# A nanobody against a Terrabacteria endonuclease

The starting design was a 124-residue nanobody (VHH) that could not be placed with confidence on its target, an endonuclease from the Terrabacteria group, or possibly one domain of it. All structures and outcomes here are computed predictions, unverified by measurement.

Target sequence: MDYTREELAEAKRQIDSTLHKLRQTVKTLEEKENPARYKSQLTLAKRRIEAFTLANELIRRELEALPTE

Starting design: QVQLQESGGGLVQPGGSLRLSCAASGFSLGLAAFSWVRQAPGEGREWVSGIVVRGSDIDYADSVKGRFTIARDNVKNTLYLLMDSLKSDDTAVYYCAKHKSFTYYDVDDEGISWGQGTQVTVSS

Predicted complex (target, then binder):
Amino acid sequence: MDYTREELAEAKRQIDSTLHKLRQTVKTLEEKENPARYKSQLTLAKRRIEAFTLANELIRRELEALPTE
Amino acid sequence: QVQLQESGGGLVQPGGSLRLSCAASGFSLGLAAFSWVRQAPGEGREWVSGIVVRGSDIDYADSVKGRFTIARDNVKNTLYLLMDSLKSDDTAVYYCAKHKSFTYYDVDDEGISWGQGTQVTVSS
Repeated sequence: MDYTREELAEAKRQIDSTLHKLRQTVKTLEEKENPARYKSQLTLAKRRIEAFTLANELIRRELEALPTE
Repeated sequence: QVQLQESGGGLVQPGGSLRLSCAASGFSLGLAAFSWVRQAPGEGREWVSGIVVRGSDIDYADSVKGRFTIARDNVKNTLYLLMDSLKSDDTAVYYCAKHKSFTYYDVDDEGISWGQGTQVTVSS
């Protein structure tokens, strides 16, 4: 099943936006006086950053593999 | 094995500029997270800026935002920190760091690969 350039670009845009929010969450929570209180939230956010960064790289590869016009 | 070598440090006057370089070897640039981290005498490590290579993610510490720019040259396998409007508070040894994960804020992670550092001194 093939995806269009527009579908891939939109998916990447949405993931980029989500990654930005996740990184701001990690930055904010690690600046707290006692970051240990937020260990679960930090762990979840970090796992999602890992997954979405990989997903974005796969999407970038698919965009790069599409024929240029 | 990853090897990182910083260069470009030196003595500058307040308001001056420097460009730091971090040459990476033993590893071709792919999807990876890097940061610049600095340490002043008698102080702990301070995260300065981070980047995911081949991604669009760049971030800065509030203390350097607007003055420092992180950049990369994938052809040369080199990471840069462009430092403008330097202040005496920026005096430190600056390290390039490769992170095991894409969450590049943690300077105490054992998995970080560190360079040897380059000294930046801002003094009149």

Residues are numbered sequentially along each chain, without an antibody numbering scheme. CDR1, CDR2 and CDR3 are the binder's variable loops.

## Step 1: D59L

Relative to the starting design, D59L made the predicted interaction weaker. The swap replaced a negative charge in CDR2 with a hydrophobic side chain. Neither version had a reliable pose, so no contact explained the loss, and D59 stayed.

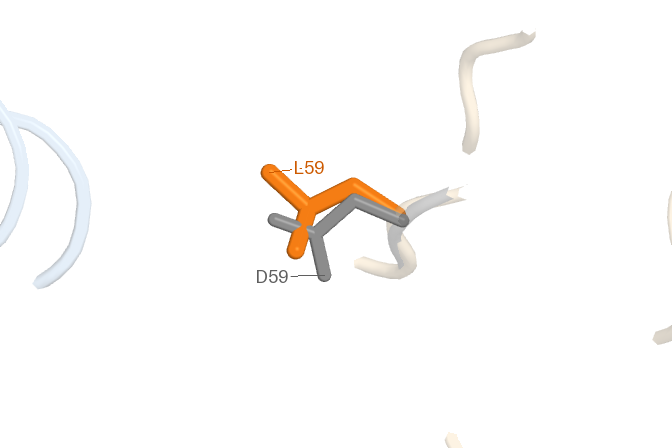
D59L with the old binder laid onto the new pose, the old side chain gray and the new orange; target residues, blue elsewhere, are too distant to appear. Each close-up shows one of several predicted models, with close polar atoms joined by dashes; the discussion ignores those that don't recur across predictions.

## Step 2: L31G+D57F

The computed interface for L31G+D57F was worse than that of the starting design. CDR1 lost a side chain and CDR2 traded an acid for an aromatic ring. The binder's placement remained uncertain, leaving the cause open, and both swaps were dropped.

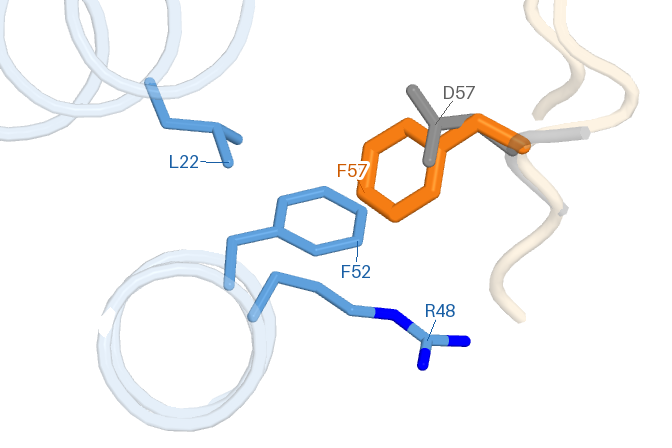
D57F near target L22, R48 and F52, with the old binder laid onto the new pose.

## Step 3: G55A+T103V

Next came G55A+T103V, which helped predicted binding and gave the best design so far. The binder now had a defined pose. V103 in CDR3 packed against target K46 and I49, while A55 in CDR2 grazed target T53 and E57.

Valine resembles threonine in shape but has a methyl in place of the hydroxyl, which plausibly suited isoleucine and the hydrocarbon stem of lysine. Neither swap was tested alone, and both were carried forward.

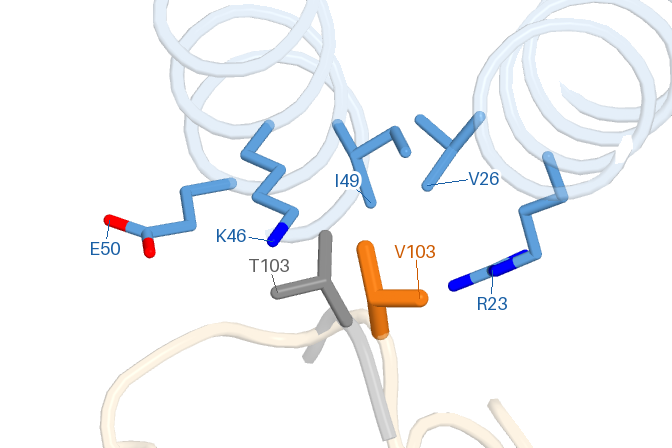
T103V among target R23, V26, K46, I49 and E50.

## Step 4: G30S+L31N

For G30S+L31N, the computed verdict was strongly destabilizing for binding. Binder G30 had made no consistent contact, but L31 had rested on target L54 and E57. Putting polar asparagine against that leucine may have cost hydrophobic packing, although the serine could also have altered the loop. The pose became uncertain and the pair was discarded.

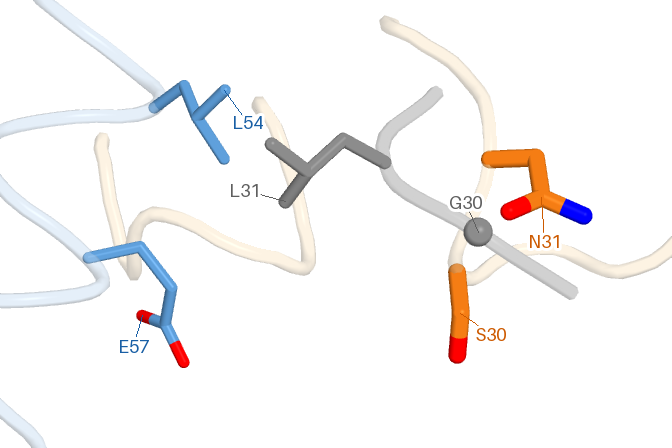
G30S+L31N laid onto the earlier pose, beside target L54 and E57.

## Step 5: F102K

In the modelled complex, the F102K variant bound far less favorably than the best design so far. Binder F102 had lain against target E50 and T53, and the lysine variant had no dependable placement. The loop, as it then stood, may have relied on that ring's packing. F102 stayed.

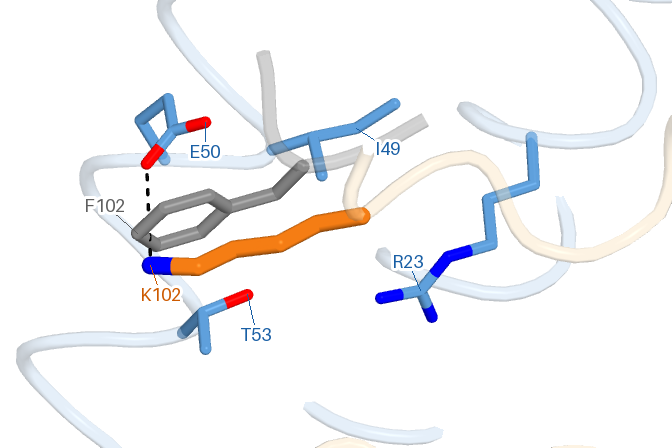
F102K with target R23, I49, E50 and T53.

## Step 6: D106F

The binder bearing D106F was predicted to stick less well than the best design so far. Its D106 had sat close to target E30, acid beside acid. Phenylalanine removed that pairing but left the pose in doubt, perhaps because a large nonpolar ring suited the charged surroundings poorly. The swap was dropped.

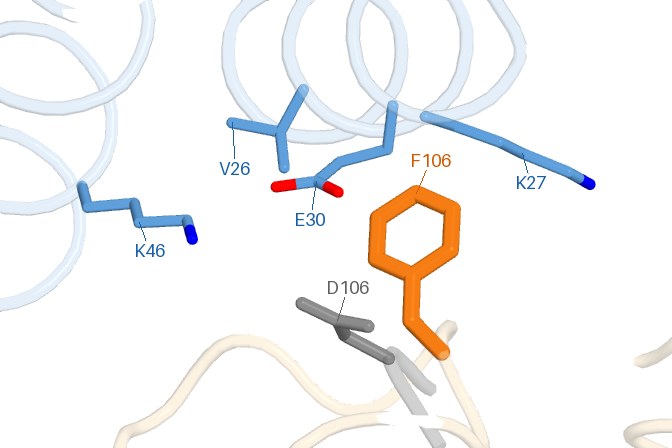
D106F with target V26, K27, E30 and K46.

## Step 7: A55R+V103Y

Relative to the best design so far, A55R+V103Y made the predicted interaction much weaker. Binder A55 had brushed target T53 and E57, and V103 had nestled against target K46 and I49. Both replacements were much larger, so crowding at either site could explain why no clear pose emerged. Neither was kept.

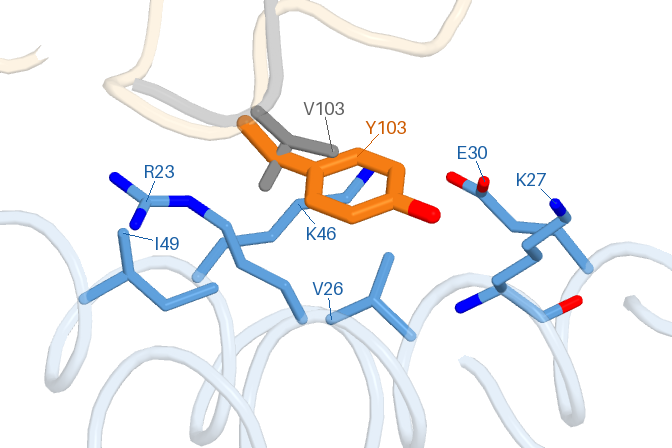
V103Y laid onto the earlier pose, with target residues including V26, K46 and I49.

## Step 8: V53I+Y105V

With V53I+Y105V, the computed interface was worse than that of the best design so far. Binder V53 had lacked a steady partner, whereas Y105 had leaned on target R23 and K27. The variant could not be placed reliably, so the loss could not be assigned to either swap. The pair was set aside.

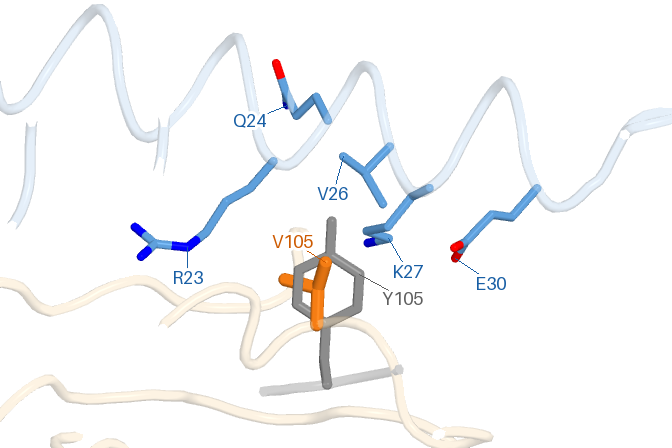
Y105V with target R23, Q24, V26, K27 and E30.

## Step 9: D57A

The next swap, D57A, hurt predicted binding. Binder D57 had formed a salt bridge with target R23, which alanine's methyl group cannot do. Losing that charge pair was the likely reason the pose became unclear, and D57 was retained.

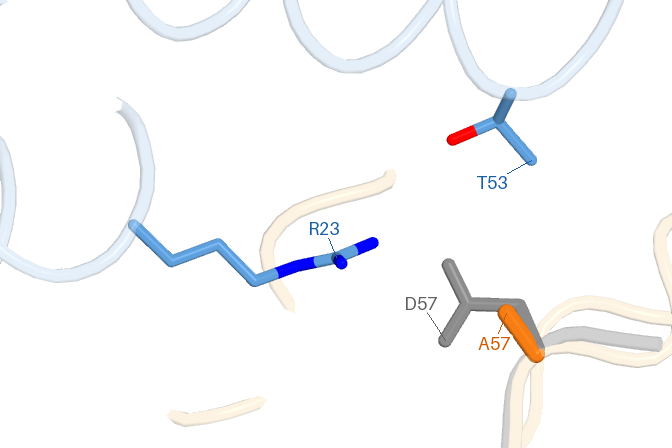
D57A laid onto the earlier pose, beside target R23 and T53.

## Step 10: S28T+D108N

The prediction for S28T+D108N was that it destabilized binding. Neither S28 in CDR1 nor D108 in CDR3 had touched the target consistently, yet the variant lacked a trustworthy pose. The contacts did not explain this result, and both swaps were dropped.

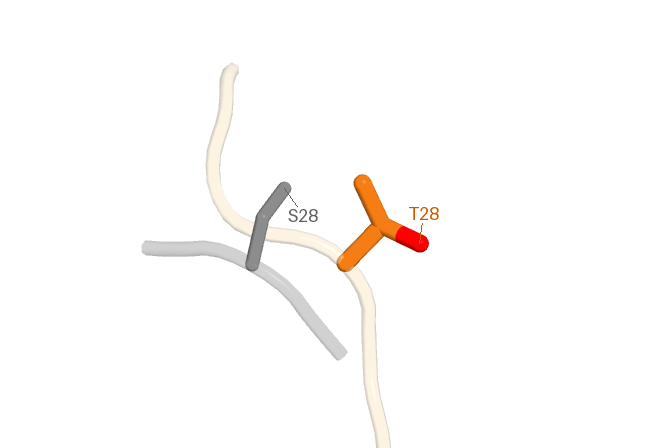
S28T laid onto the earlier pose, with no target residue close enough to draw.

## Step 11: V103F

As modelled, the V103F variant bound far less favorably than the best design so far. Binder V103 had fitted against target K46 and I49, while phenylalanine gave no settled pose despite also being hydrophobic. Together with the tyrosine in step 7, this suggested too little room for an aromatic ring. V103 stayed.

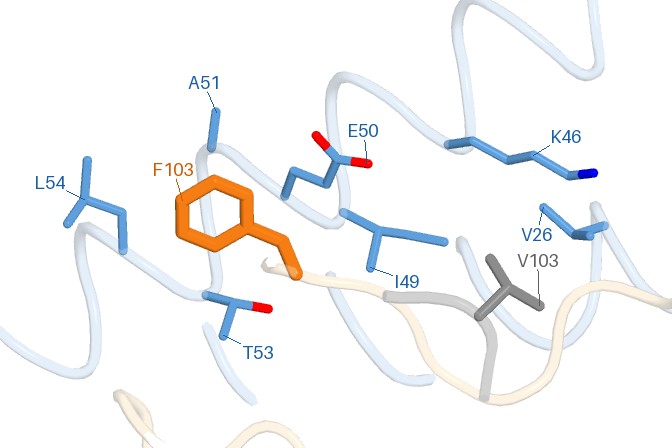
V103F laid onto the earlier pose, with target residues including K46, I49 and E50.

## Step 12: A55H+S101N

The binder bearing A55H+S101N was expected to stick much less well than the best design so far. Both old residues had made only glancing contact, A55 with target T53 and E57, and S101 with target E50. Larger side chains may not have fitted, but the variant's placement was too uncertain to tell. It was discarded.

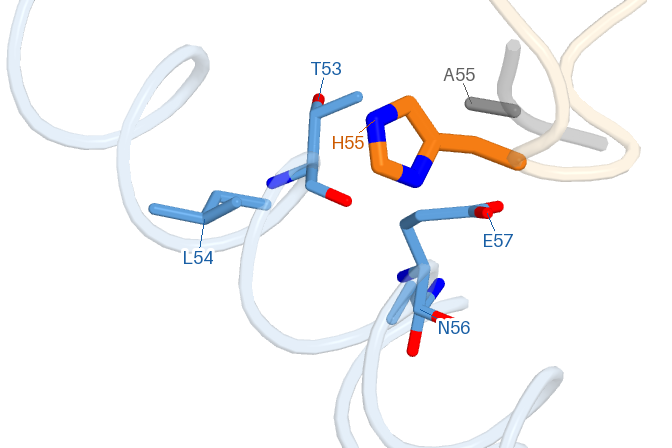
A55H laid onto the earlier pose, beside target T53, L54, N56 and E57.

## Step 13: A32S+F102Y

Compared with the best design so far, A32S+F102Y weakened the predicted interaction. Each swap added a hydroxyl, one at binder A32, which had no regular contact, and one on the F102 ring that had covered target E50 and T53. Burying an unpaired hydroxyl can be costly, but no firm pose was available to support that reading. Neither swap was kept.

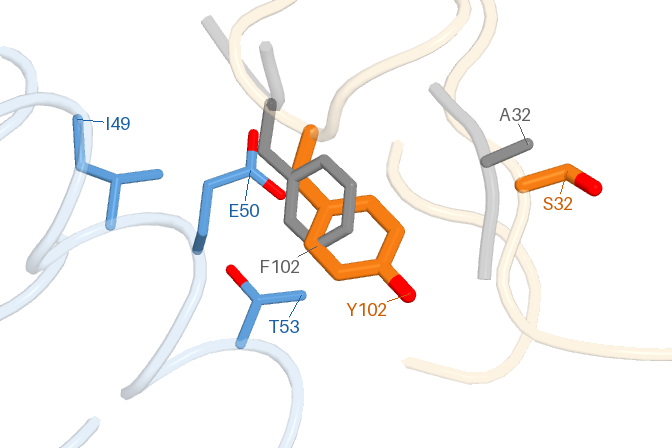
A32S+F102Y with target I49, E50 and T53.

## Step 14: Y105V+D106T

The computed interface for Y105V+D106T was far better than that of the best design so far, and both swaps were carried forward. Binder V105 packed against target R23 and V26, where tyrosine had met R23 and K27. Binder T106 touched and hydrogen-bonded to target E30, replacing the pairing of like charges. In CDR2, A55 gained packing against target N56 and E57, and S56 gained a backbone hydrogen bond with target K12.

Turning a repulsion into a hydrogen bond was a plausible source of the gain, especially as phenylalanine had removed the charge without benefit in step 6. However, neither swap was isolated, including Y105V in step 8, so the credit belonged to the pair.

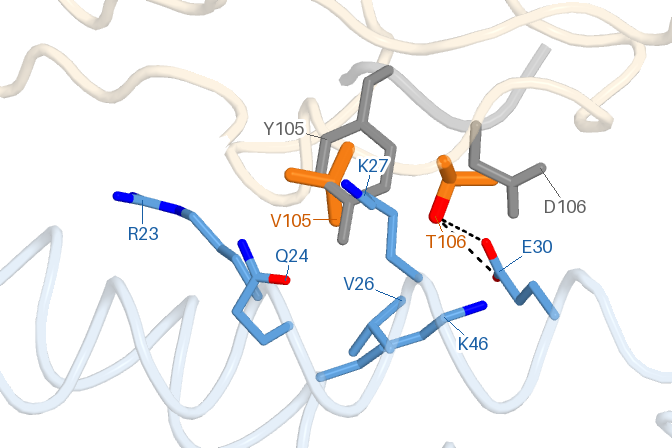
Y105V+D106T with target residues including R23, V26, K27 and E30.

## Step 15: F102K

F102K then came up again. This time it helped predicted binding and became part of the best design so far. By now binder F102 had been resting only on target T53. K102 packed against both T53 and E50 and made a backbone hydrogen bond with E50.

Lysine's long stem could supply the packing, and its charge may have suited the nearby acid, though no salt bridge was seen. The contrast with step 5 suggested that its value depended on the loop carrying V105 and T106.

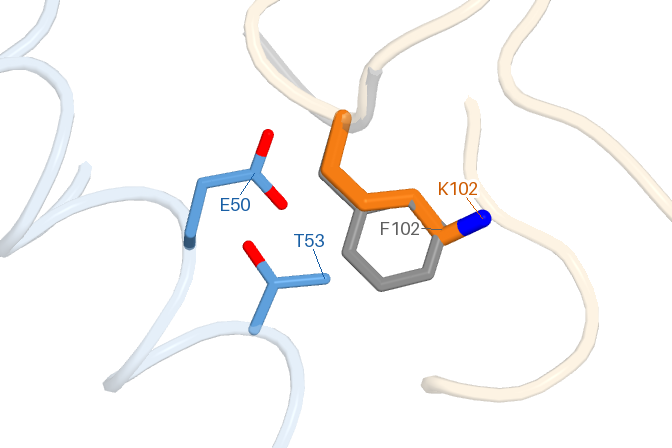
F102K beside target E50 and T53.

## Step 16: S101K+T106H

For S101K+T106H, the modelled effect was a large destabilization of binding. Binder S101 had only skimmed target E50, while T106 had hydrogen-bonded to target E30. Histidine may have been too bulky to reproduce that bond, or lysine too long for its site. With the pose unresolved, neither could be singled out, and both were dropped.

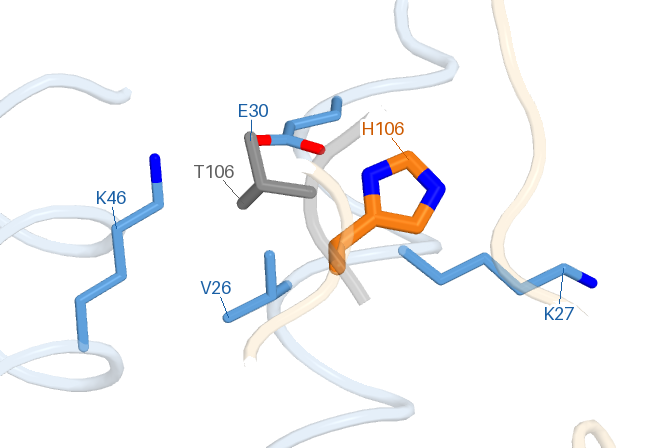
T106H with target V26, K27, E30 and K46.

## Step 17: S56Y+V105W

In the computed complex, the S56Y+V105W variant bound far less favorably than the best design so far. Binder S56 had made a backbone hydrogen bond with target K12, and V105 had sat against target R23 and V26. Two large rings may have pushed the loops out of position, and no convincing pose remained. The pair was discarded.

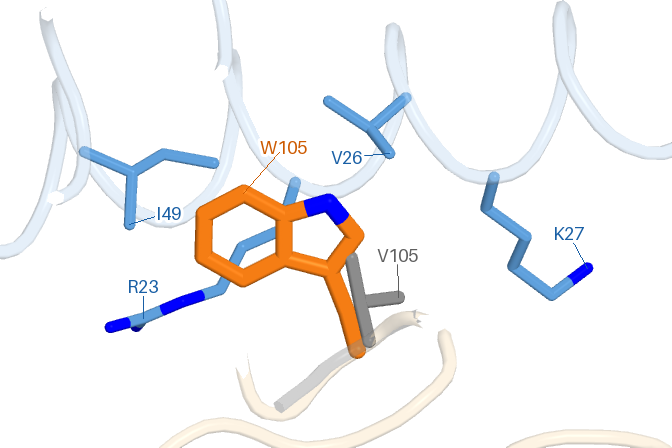
V105W laid onto the earlier pose, beside target R23, V26, K27 and I49.

## Step 18: Y104F+T106V

The binder bearing Y104F+T106V was predicted to stick far less well than the best design so far. Like the tyrosine before it, binder F104 packed against target R23 and hydrogen-bonded to it, now through backbone. Binder V106 lost threonine's bond to target E30 and lay against R23 and K27 instead. Binder K102 lost its contacts with target E50 and T53, while V103 picked up T53.

Each swap removed a hydroxyl with little change in size, suggesting that one or both hydroxyls had held CDR3 in position. Neither swap was kept.

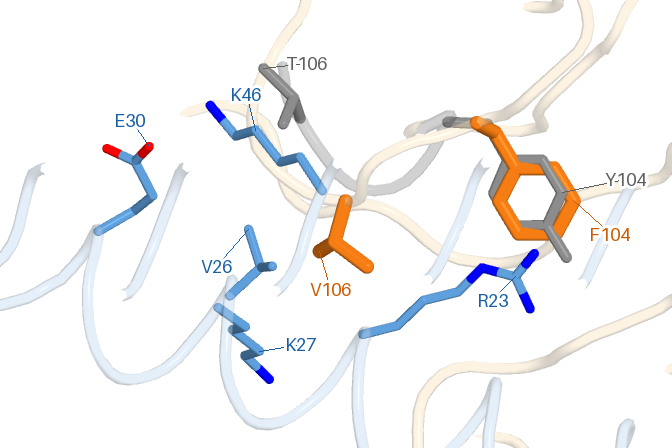
Y104F+T106V with target R23, V26, K27, E30 and K46.

## What this target wants from a binder

The best design overall came from step 15. It carried G55A+F102K+T103V+Y105V+D106T, had a confidently modelled interface, and was predicted to bind far better than the start.

Final design: QVQLQESGGGLVQPGGSLRLSCAASGFSLGLAAFSWVRQAPGEGREWVSGIVVRASDIDYADSVKGRFTIARDNVKNTLYLLMDSLKSDDTAVYYCAKHKSKVYVTVDDEGISWGQGTQVTVSS

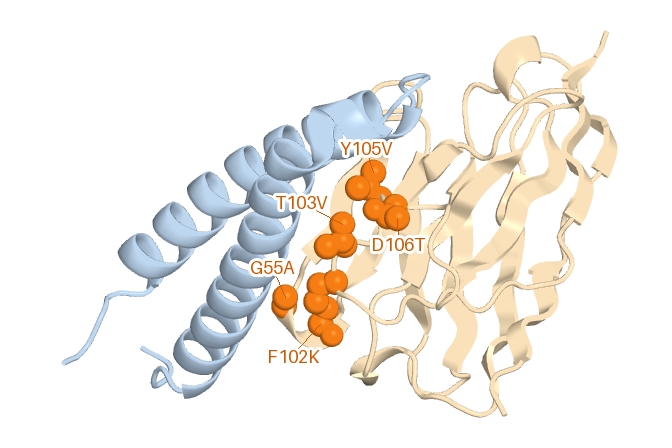
The whole final complex, with the target pale blue, the binder pale orange and the side chains that differ from the start as orange spheres.

The predictions favored a binder that met the target's helices mainly through CDR2 and CDR3. In CDR3, they favored compact hydrophobic side chains, with V103 against target K46, I49 and E50, and V105 against target R23 and V26. A small hydrogen-bonding residue, T106, suited target E30. Binder K102 suited target E50 and T53, but only once V105 and T106 were present.

Target R23 was a hub, forming salt bridges with binder D57 and D59 and receiving packing and a hydrogen bond from Y104. Binder D59 and framework D62 hydrogen-bonded to target H20. Elsewhere in CDR2, V52 and the small A55 rested on target T53, R54 paired with target E57, and R54 and S56 made backbone hydrogen bonds with target R60 and K12, respectively. Binder D57 also lay near a like charge, target D16, though removing the acid in step 9 had hurt predicted binding.

The predictions argued against aromatic rings at binder positions 103 and 106, against losing either acid that faced target R23, and against removing the hydroxyls at 104 and 106 together. Larger residues at binder positions 55, 56, 101 and 105 also fared poorly, although that evidence came only from paired swaps.